# Fitting a nanobody to the helical face of a DUF1330 protein

How does a binder grip a surface where charged and oily side chains lie side by side? On this helical face of a DUF1330 domain-containing protein from Pseudomonadota, acidic and basic residues sit among leucines, alanines and prolines. A nanobody must cover nonpolar surface without stranding polar groups away from water.

All structures and binding outcomes here come from computational models of the complex, not from measurement.

Target sequence: MPAYMISWVRVEDTEVHSKDYLPNAHAILTRHGGKALSIIDNLEATEGNLPDGRFILMEFPTKAHAEGFYNDEEYQPLKALRHTISNSDMAIFDEGLVA

Starting nanobody sequence: QVQLVESGGGMVQPGGSLRLSCAASGFTGEDGYWSWVRRAPGKGPEWVSVIFLSTGAKSYADSVEGRFTISRDNAKNTLYLQMNSLKPEDTALYYCARTNMLSDGSGDTYWGQGTQVTVSS

Computed backbone of the complex, before any changes:
């Protein structure tokens, strides 16, 4: 059963993000079978309020793969970097998928 | 052959300071990142601090922010961790780890043997 990660990311230091975070995070993401399905720099709300920032929709083969990525020991320094140079709102789910 | 060798551990009283060193040899790239990771008795690994090799950016775990400072000396190929205001909960085996990432998304993490830090009165 696939799992999905949705996030809104607001980057404050674009140089550090592009040079230190993205390449290394992408390597680990790929190792856990993750892939981006949608990346939108300015997703506008049709109704209501959405978080600001770059919207990212990601798919993983299973929730265990998504949790494996998020909890990977090699990812923890990258997670910490992301927290210092950006803000994110994110969730991982595999429940409520309607066939 | 790559190697990481930690030193500088020891016993200190609460509130004391230590500086850990990690001497590297055999590494040929400036891509990736260099980290301190600790393992307290009966616990799993806990990431402590990182320095990123491309920009020199640094980050710290919440539990050590403001007390620990990571740095490196490129001429000596050595990573440091200055630990101030030490607490009993900082007692752990401290490892140096260096991760090099390959362009295909694979990568290797190399570990030292660890140096023991004990904080007790």
């Amino acid at each position: 059963m696939p799992a999905y990660m949705i996030s809104w990311v607001r980057v404050e230091d674009t140089e550090v993000h592009s040079k230190d975070y993205l390449p290394n995070a992408h390597a680990i993401l790929t190792r856990h079978g993750g892939k981006a399905l949608s990346i939108i720099d300015n997703l506008e709300a049709t109704e209501g309020n959405l978080p600001d920032g770059r919207f990212i929709l990601m798919e993983f083969p299973t929730k265990a793969h998504a949790e494996g990525f998020y909890n990977d020991e090699e990812y923890q320094p990258l997670k910490a970097l992301r927290h210092t140079i950006s803000n994110s709102d994110m969730a991982i789910f595999d429940e409520g998928l309607v066939a | 052959q790559v190697q990481l060798v930690e030193s500088g551990g020891g016993m200190v009283q609460p509130g004391g300071s230590l500086r850990l060193s990690c001497a590297a040899s055999g590494f040929t790239g400036e891509d990736g990142y260099w980290s301190w990771v600790r393992r307290a008795p009966g616990k799993g690994p806990e990431w402590v601090s990182v320095i990123f090799l491309s920009t020199g950016a640094k980050s710290y775990a919440d539990s050590v922010e403001g007390r620990f400072t990571i740095s490196r000396d490129n001429a000596k190929n050595t990573l440091y961790l200055q630990m101030n205001s030490l607490k009993p909960e900082d007692t752990a085996l401290y490892y140096c780890a260096r991760t090099n990432m390959l362009s295909d998304g694979s990568g290797d993490t190399y570990w030292g043997q660890g140096t023991q830090v004990t904080v007790s009165s």

Numbering runs sequentially along each chain and follows no antibody scheme. Each variant makes one edit to the working design, meaning the best design so far, and is compared with it.

## CDR2 against the target's helices

Which better describes the S59L variant: a stronger binder than the starting design, or a weaker one?

Prediction: A stronger binder. The binder's serine contacts only target A80, whereas leucine reaches A80, L81 and T84, probably covering more of this largely nonpolar patch. Elsewhere, binder S54 meets target K19 and binder T55 gains a backbone hydrogen bond to target D20, while binder A57 and M101 lose target V16 and N24, respectively. S59L enters the working design.

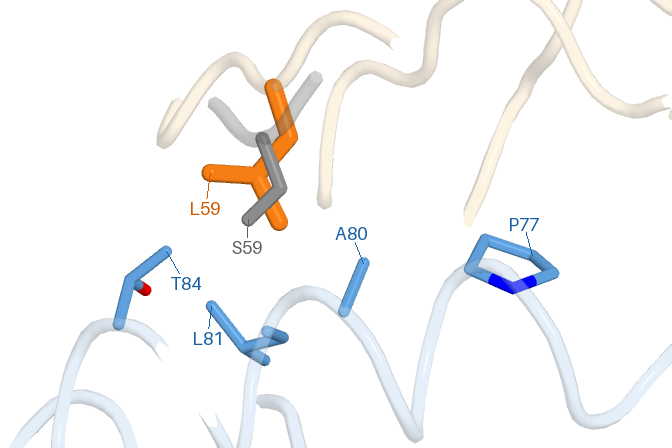
S59L beside target P77, A80, L81 and T84, with the old side chain gray, the new one orange and target residues blue. Throughout, dashed lines are the polar contacts of just the one model drawn; a bond that most other predictions lack is treated as absent in the text.

Is L53I a gain-of-affinity edit?

Prediction: No, it sharply reduces affinity. Binder L53 only grazes target D20, yet with isoleucine no reliable complex emerges. The contacts do not explain this, though branching closer to the backbone may disturb the shape of CDR2.

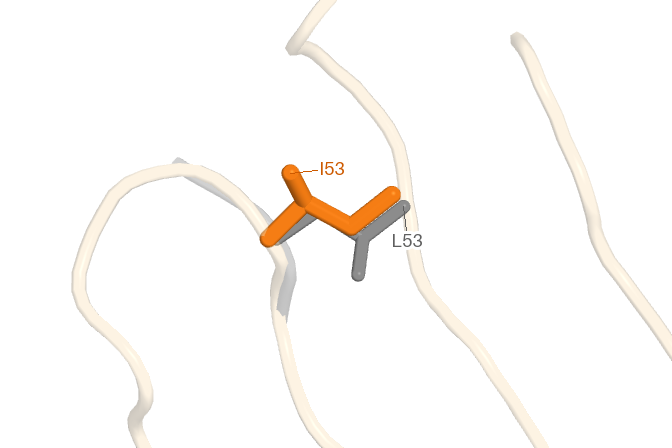
L53I, with no target residue near enough to be drawn.

Is the S54W variant likely to gain or lose affinity for the target?

Prediction: Likely to lose a great deal. The binder's small serine rests against target K19, and the tryptophan variant has no dependable binding pose. Tryptophan can lie favorably along a lysine, but here its double ring may simply be too large.

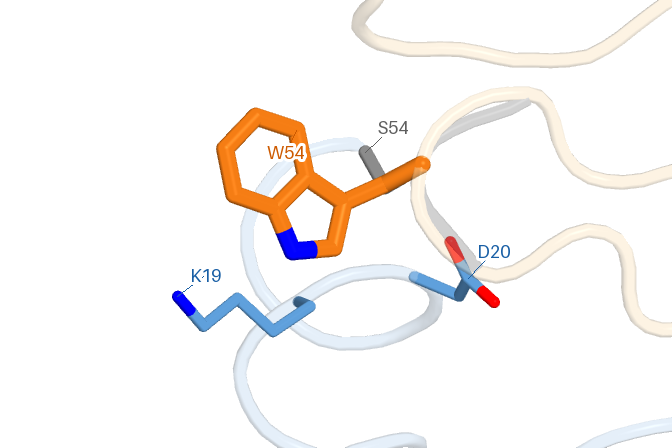
S54W beside target K19 and D20.

Can the F52V variant out-bind the working design?

Prediction: No, it falls far short. Binder F52 lies against target D20, L78 and L81, bridging separate helical stretches. With valine the nanobody cannot be placed with confidence, plausibly because the short side chain cannot span that gap.

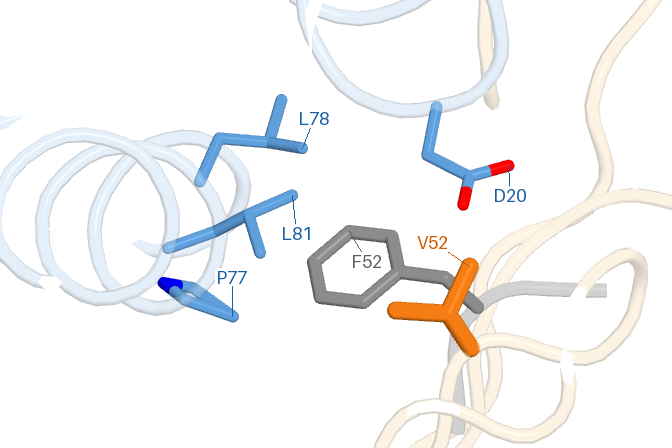
F52V among target D20, P77, L78 and L81.

Does the F52R variant bind more tightly than the working design does?

Prediction: No, far less tightly. Arginine could in principle pair with target D20, but no convincing complex forms in the model. The phenylalanine it replaces also touches target L78 and L81, which are probably poor neighbors for a charge.

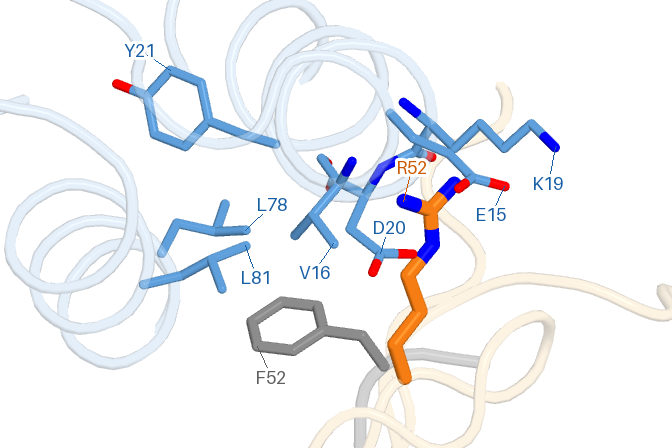
F52R laid onto the working design's pose, with target residues including D20, Y21, L78 and L81.

Is the F52L variant better described as a stronger binder than the working design, or a weaker one?

Prediction: A much weaker one. Leucine keeps the position hydrophobic, yet the binding pose becomes uncertain. This suggests that fitting between target D20, L78 and L81 depends on the ring's size or flat shape as well as its oiliness.

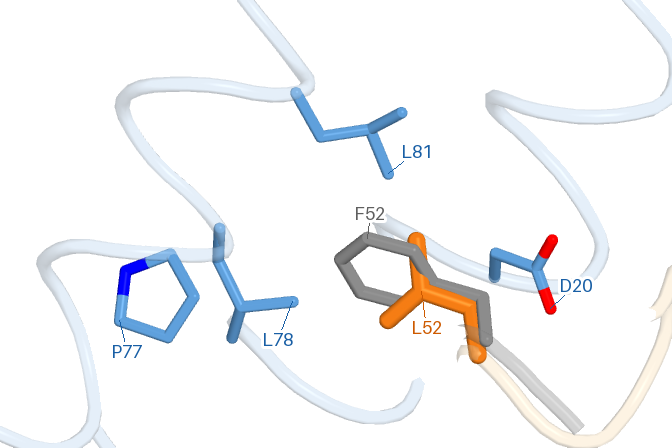
F52L among target D20, P77, L78 and L81.

Does L53K count as a gain-of-affinity edit?

Prediction: No, affinity drops steeply. Although binder L53 sits at the fringe of target D20, offering that acid a lysine yields no trustworthy complex. Since isoleucine also fails, leucine may serve to support the nanobody's own loop.

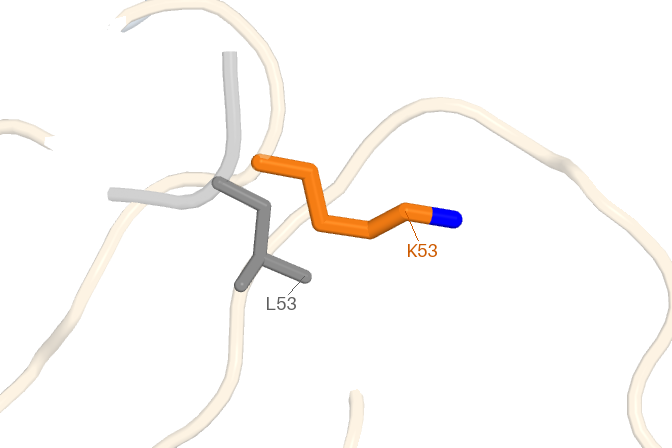
L53K, with no target residue within drawing distance.

## CDR1 and CDR3 near target N24 and R31

Should we expect the G32L variant to gain or lose affinity?

Prediction: To lose it, by a wide margin. Binder G32, in CDR1, just brushes target N24, and leucine leaves the complex unresolved. There may be no room for so large a side chain, or the loop may need backbone angles that glycine adopts most easily.

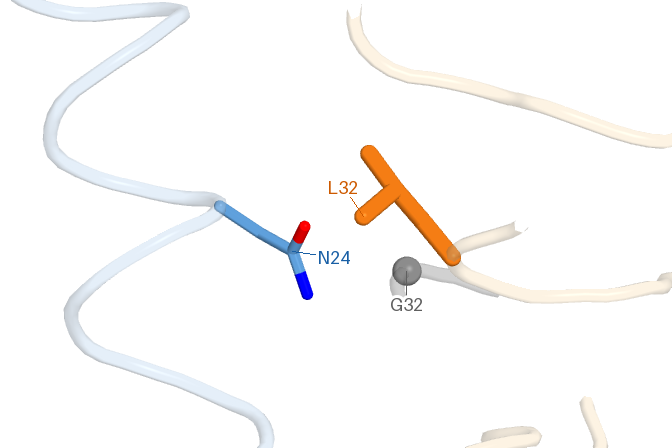
G32L beside target N24.

Can the G107E variant bind better than the working design?

Prediction: No, it falls short. Binder G107, in CDR3, hardly reaches target R31. Glutamate settles against target N24 and A27, and binder M101 picks up target P23. The new carboxylate shows no salt bridge to R31, so the cost of partly shielding its charge from water may outweigh the added contact.

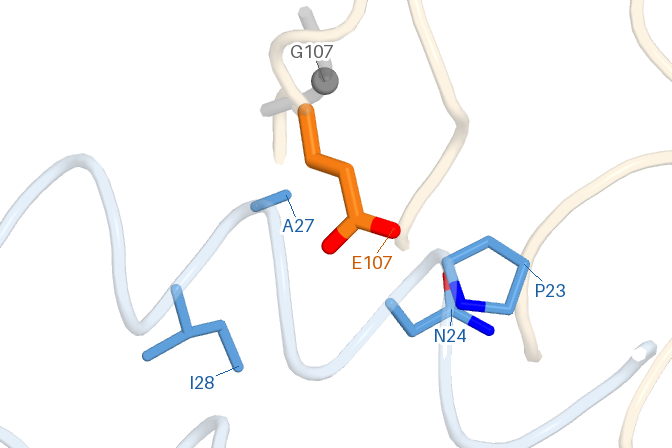
G107E beside target P23, N24, A27 and I28.

## CDR2 between target K19 and T84

Does the F52A variant hold the target more tightly than the working design does?

Prediction: No, much less tightly. Alanine removes the ring that touches target D20, L78 and L81, and no credible pose remains. A lone methyl group would presumably leave a hollow in the middle of the interface.

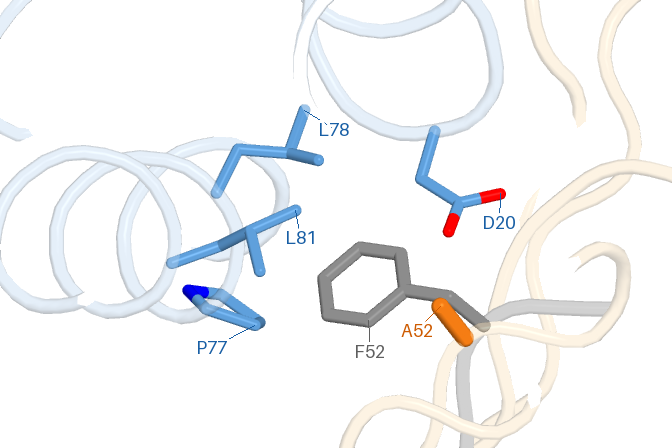
F52A among target D20, P77, L78 and L81.

Which is the L59F variant: a stronger binder than the working design, or a weaker one?

Prediction: A far weaker one. Binder L59 fits against target A80, L81 and T84, but phenylalanine gives no well-defined complex. Both side chains are hydrophobic, so the likely trouble is a broad, rigid ring that cannot settle against this helix.

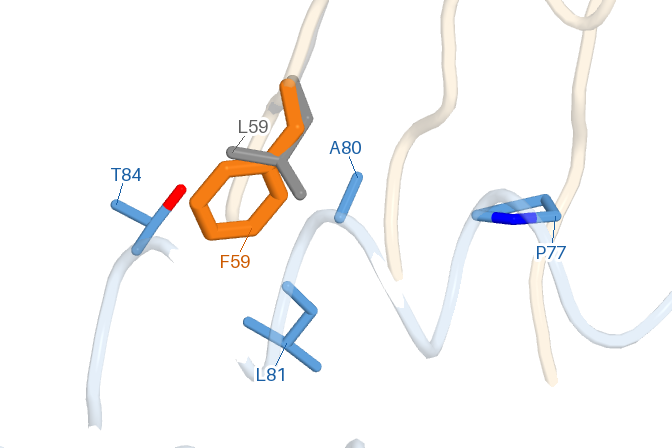
L59F beside target P77, A80, L81 and T84.

Is L59M an edit that raises affinity?

Prediction: No, affinity is about unchanged. Methionine covers target A80, L81 and T84, just as leucine does. A flexible nonpolar chain of similar volume apparently does the same job, and the working design keeps L59.

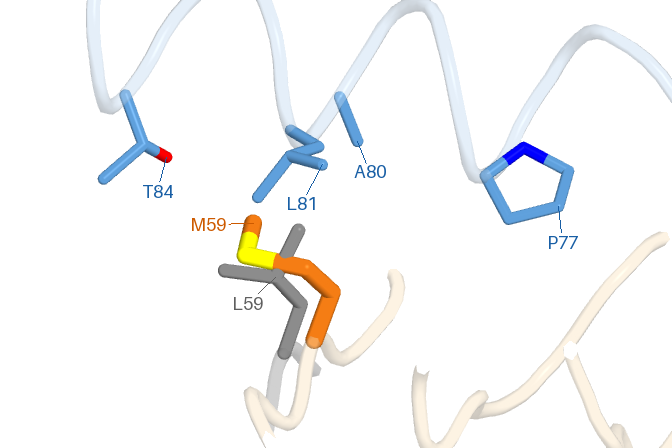
L59M beside target P77, A80, L81 and T84.

Is a gain or a loss of affinity more likely for the F52N variant?

Prediction: A large loss. Asparagine offers hydrogen bonding near target D20, but the model finds no secure placement for the nanobody. A small polar amide probably cannot replace the ring's contact with target L78 and L81.

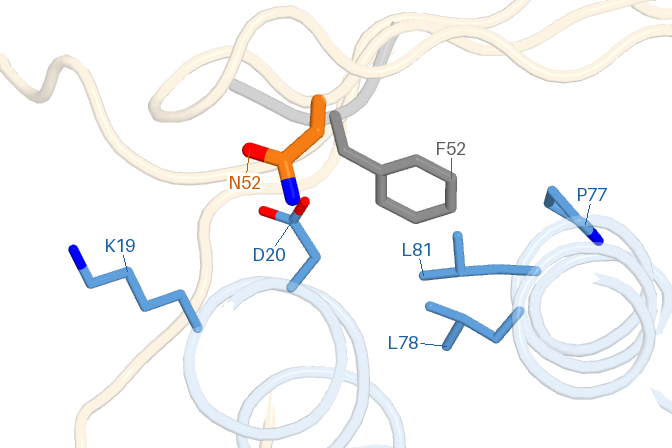
F52N laid onto the working design's pose, with target K19, D20, P77, L78 and L81.

Can the S54V variant out-bind the working design?

Prediction: Yes, it can. Valine keeps serine's contact with target K19 and adds a backbone hydrogen bond to target D20. Its compact side chain may suit the hydrocarbon stem of the lysine while steadying the loop for that bond. Binder T55 also gains target E15, and binder M101 gains target N24 and I28, while binder P45 and T109 lose their packing against target E73 and E74, respectively. S54V joins S59L in the working design.

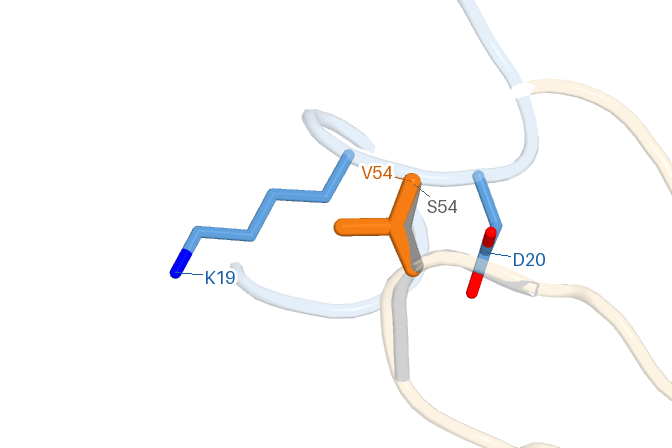
S54V beside target K19 and D20.

## CDR3 along target P23 to R31

Does the G105F variant bind more tightly than the working design does?

Prediction: No, less tightly. Binder G105 skims target A27 and R31, whereas phenylalanine rests on target P23. Binder Y33 and T109 gain packing against target N24 and E74, respectively, and binder W47 gains a backbone hydrogen bond to target E73. In exchange, binder F52 loses target P77, binder T55 loses target E15, and binder M101 loses target I28. The ring seems to shift the wider interface at a net cost, so G105 stays.

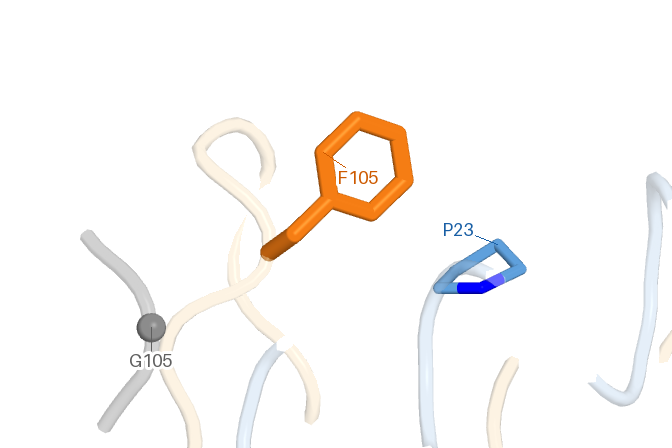
G105F beside target P23, with the previous binder laid onto the new pose.

Which better describes the G107L variant: a stronger binder than the working design, or a weaker one?

Prediction: A stronger binder. Where glycine scarcely meets target R31, leucine lies across target N24, A27 and I28. Binder M101 gives up those same residues and moves to target P23. Glutamate at this position also reaches N24 and A27 but lowers predicted affinity, which suggests that the patch prefers a nonpolar partner. G107L is carried forward.

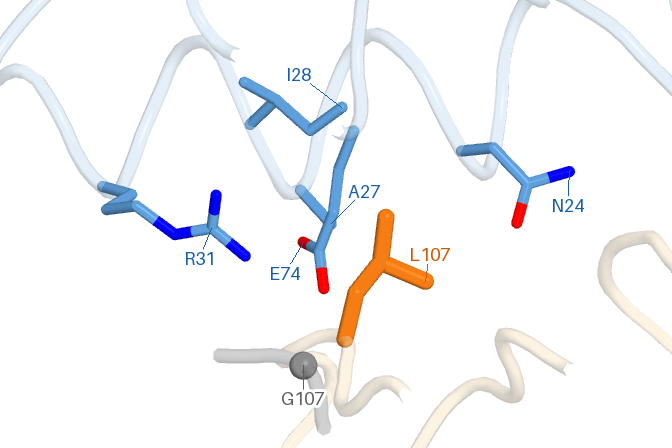
G107L beside target N24, A27, I28, R31 and E74.

## The whole interface

The best design combines S54V, S59L and G107L. It is predicted to bind far better than the starting nanobody, with moderate confidence in its modelled interface.

Final sequence: QVQLVESGGGMVQPGGSLRLSCAASGFTGEDGYWSWVRRAPGKGPEWVSVIFLVTGAKLYADSVEGRFTISRDNAKNTLYLQMNSLKPEDTALYYCARTNMLSDGSLDTYWGQGTQVTVSS

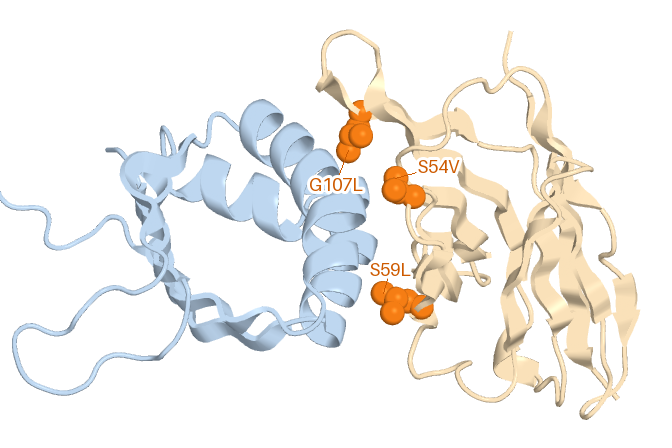
The final complex, with the target pale blue, the binder pale orange and the side chains from S54V, S59L and G107L as orange spheres.

What, then, does this target want? The predictions favor phenylalanine at binder position 52, set among target D20, P77, L78 and L81, over every replacement tried. Around it they favor nonpolar side chains of modest size: valine at 54 against target K19, leucine or methionine at 59 against target A80, L81 and T84, and leucine at 107 against target N24, A27 and I28.

In the final model, hydrogen bonds link binder V54 and T55 to target D20, and binder Y33 and T109 to target E74. Binder Y33, W47 and V50 add packing along target P77 to A80. Of these binder positions, only 54 is tested by an edit.

The predictions argue against aromatic bulk at binder positions 54, 59 and 105, against a negative charge at 107, and against the replacements tried for G32 and L53, even though those residues make little contact. They favor covering the target's nonpolar patches with side chains sized to fit, while preserving the residues that may hold the loops in shape.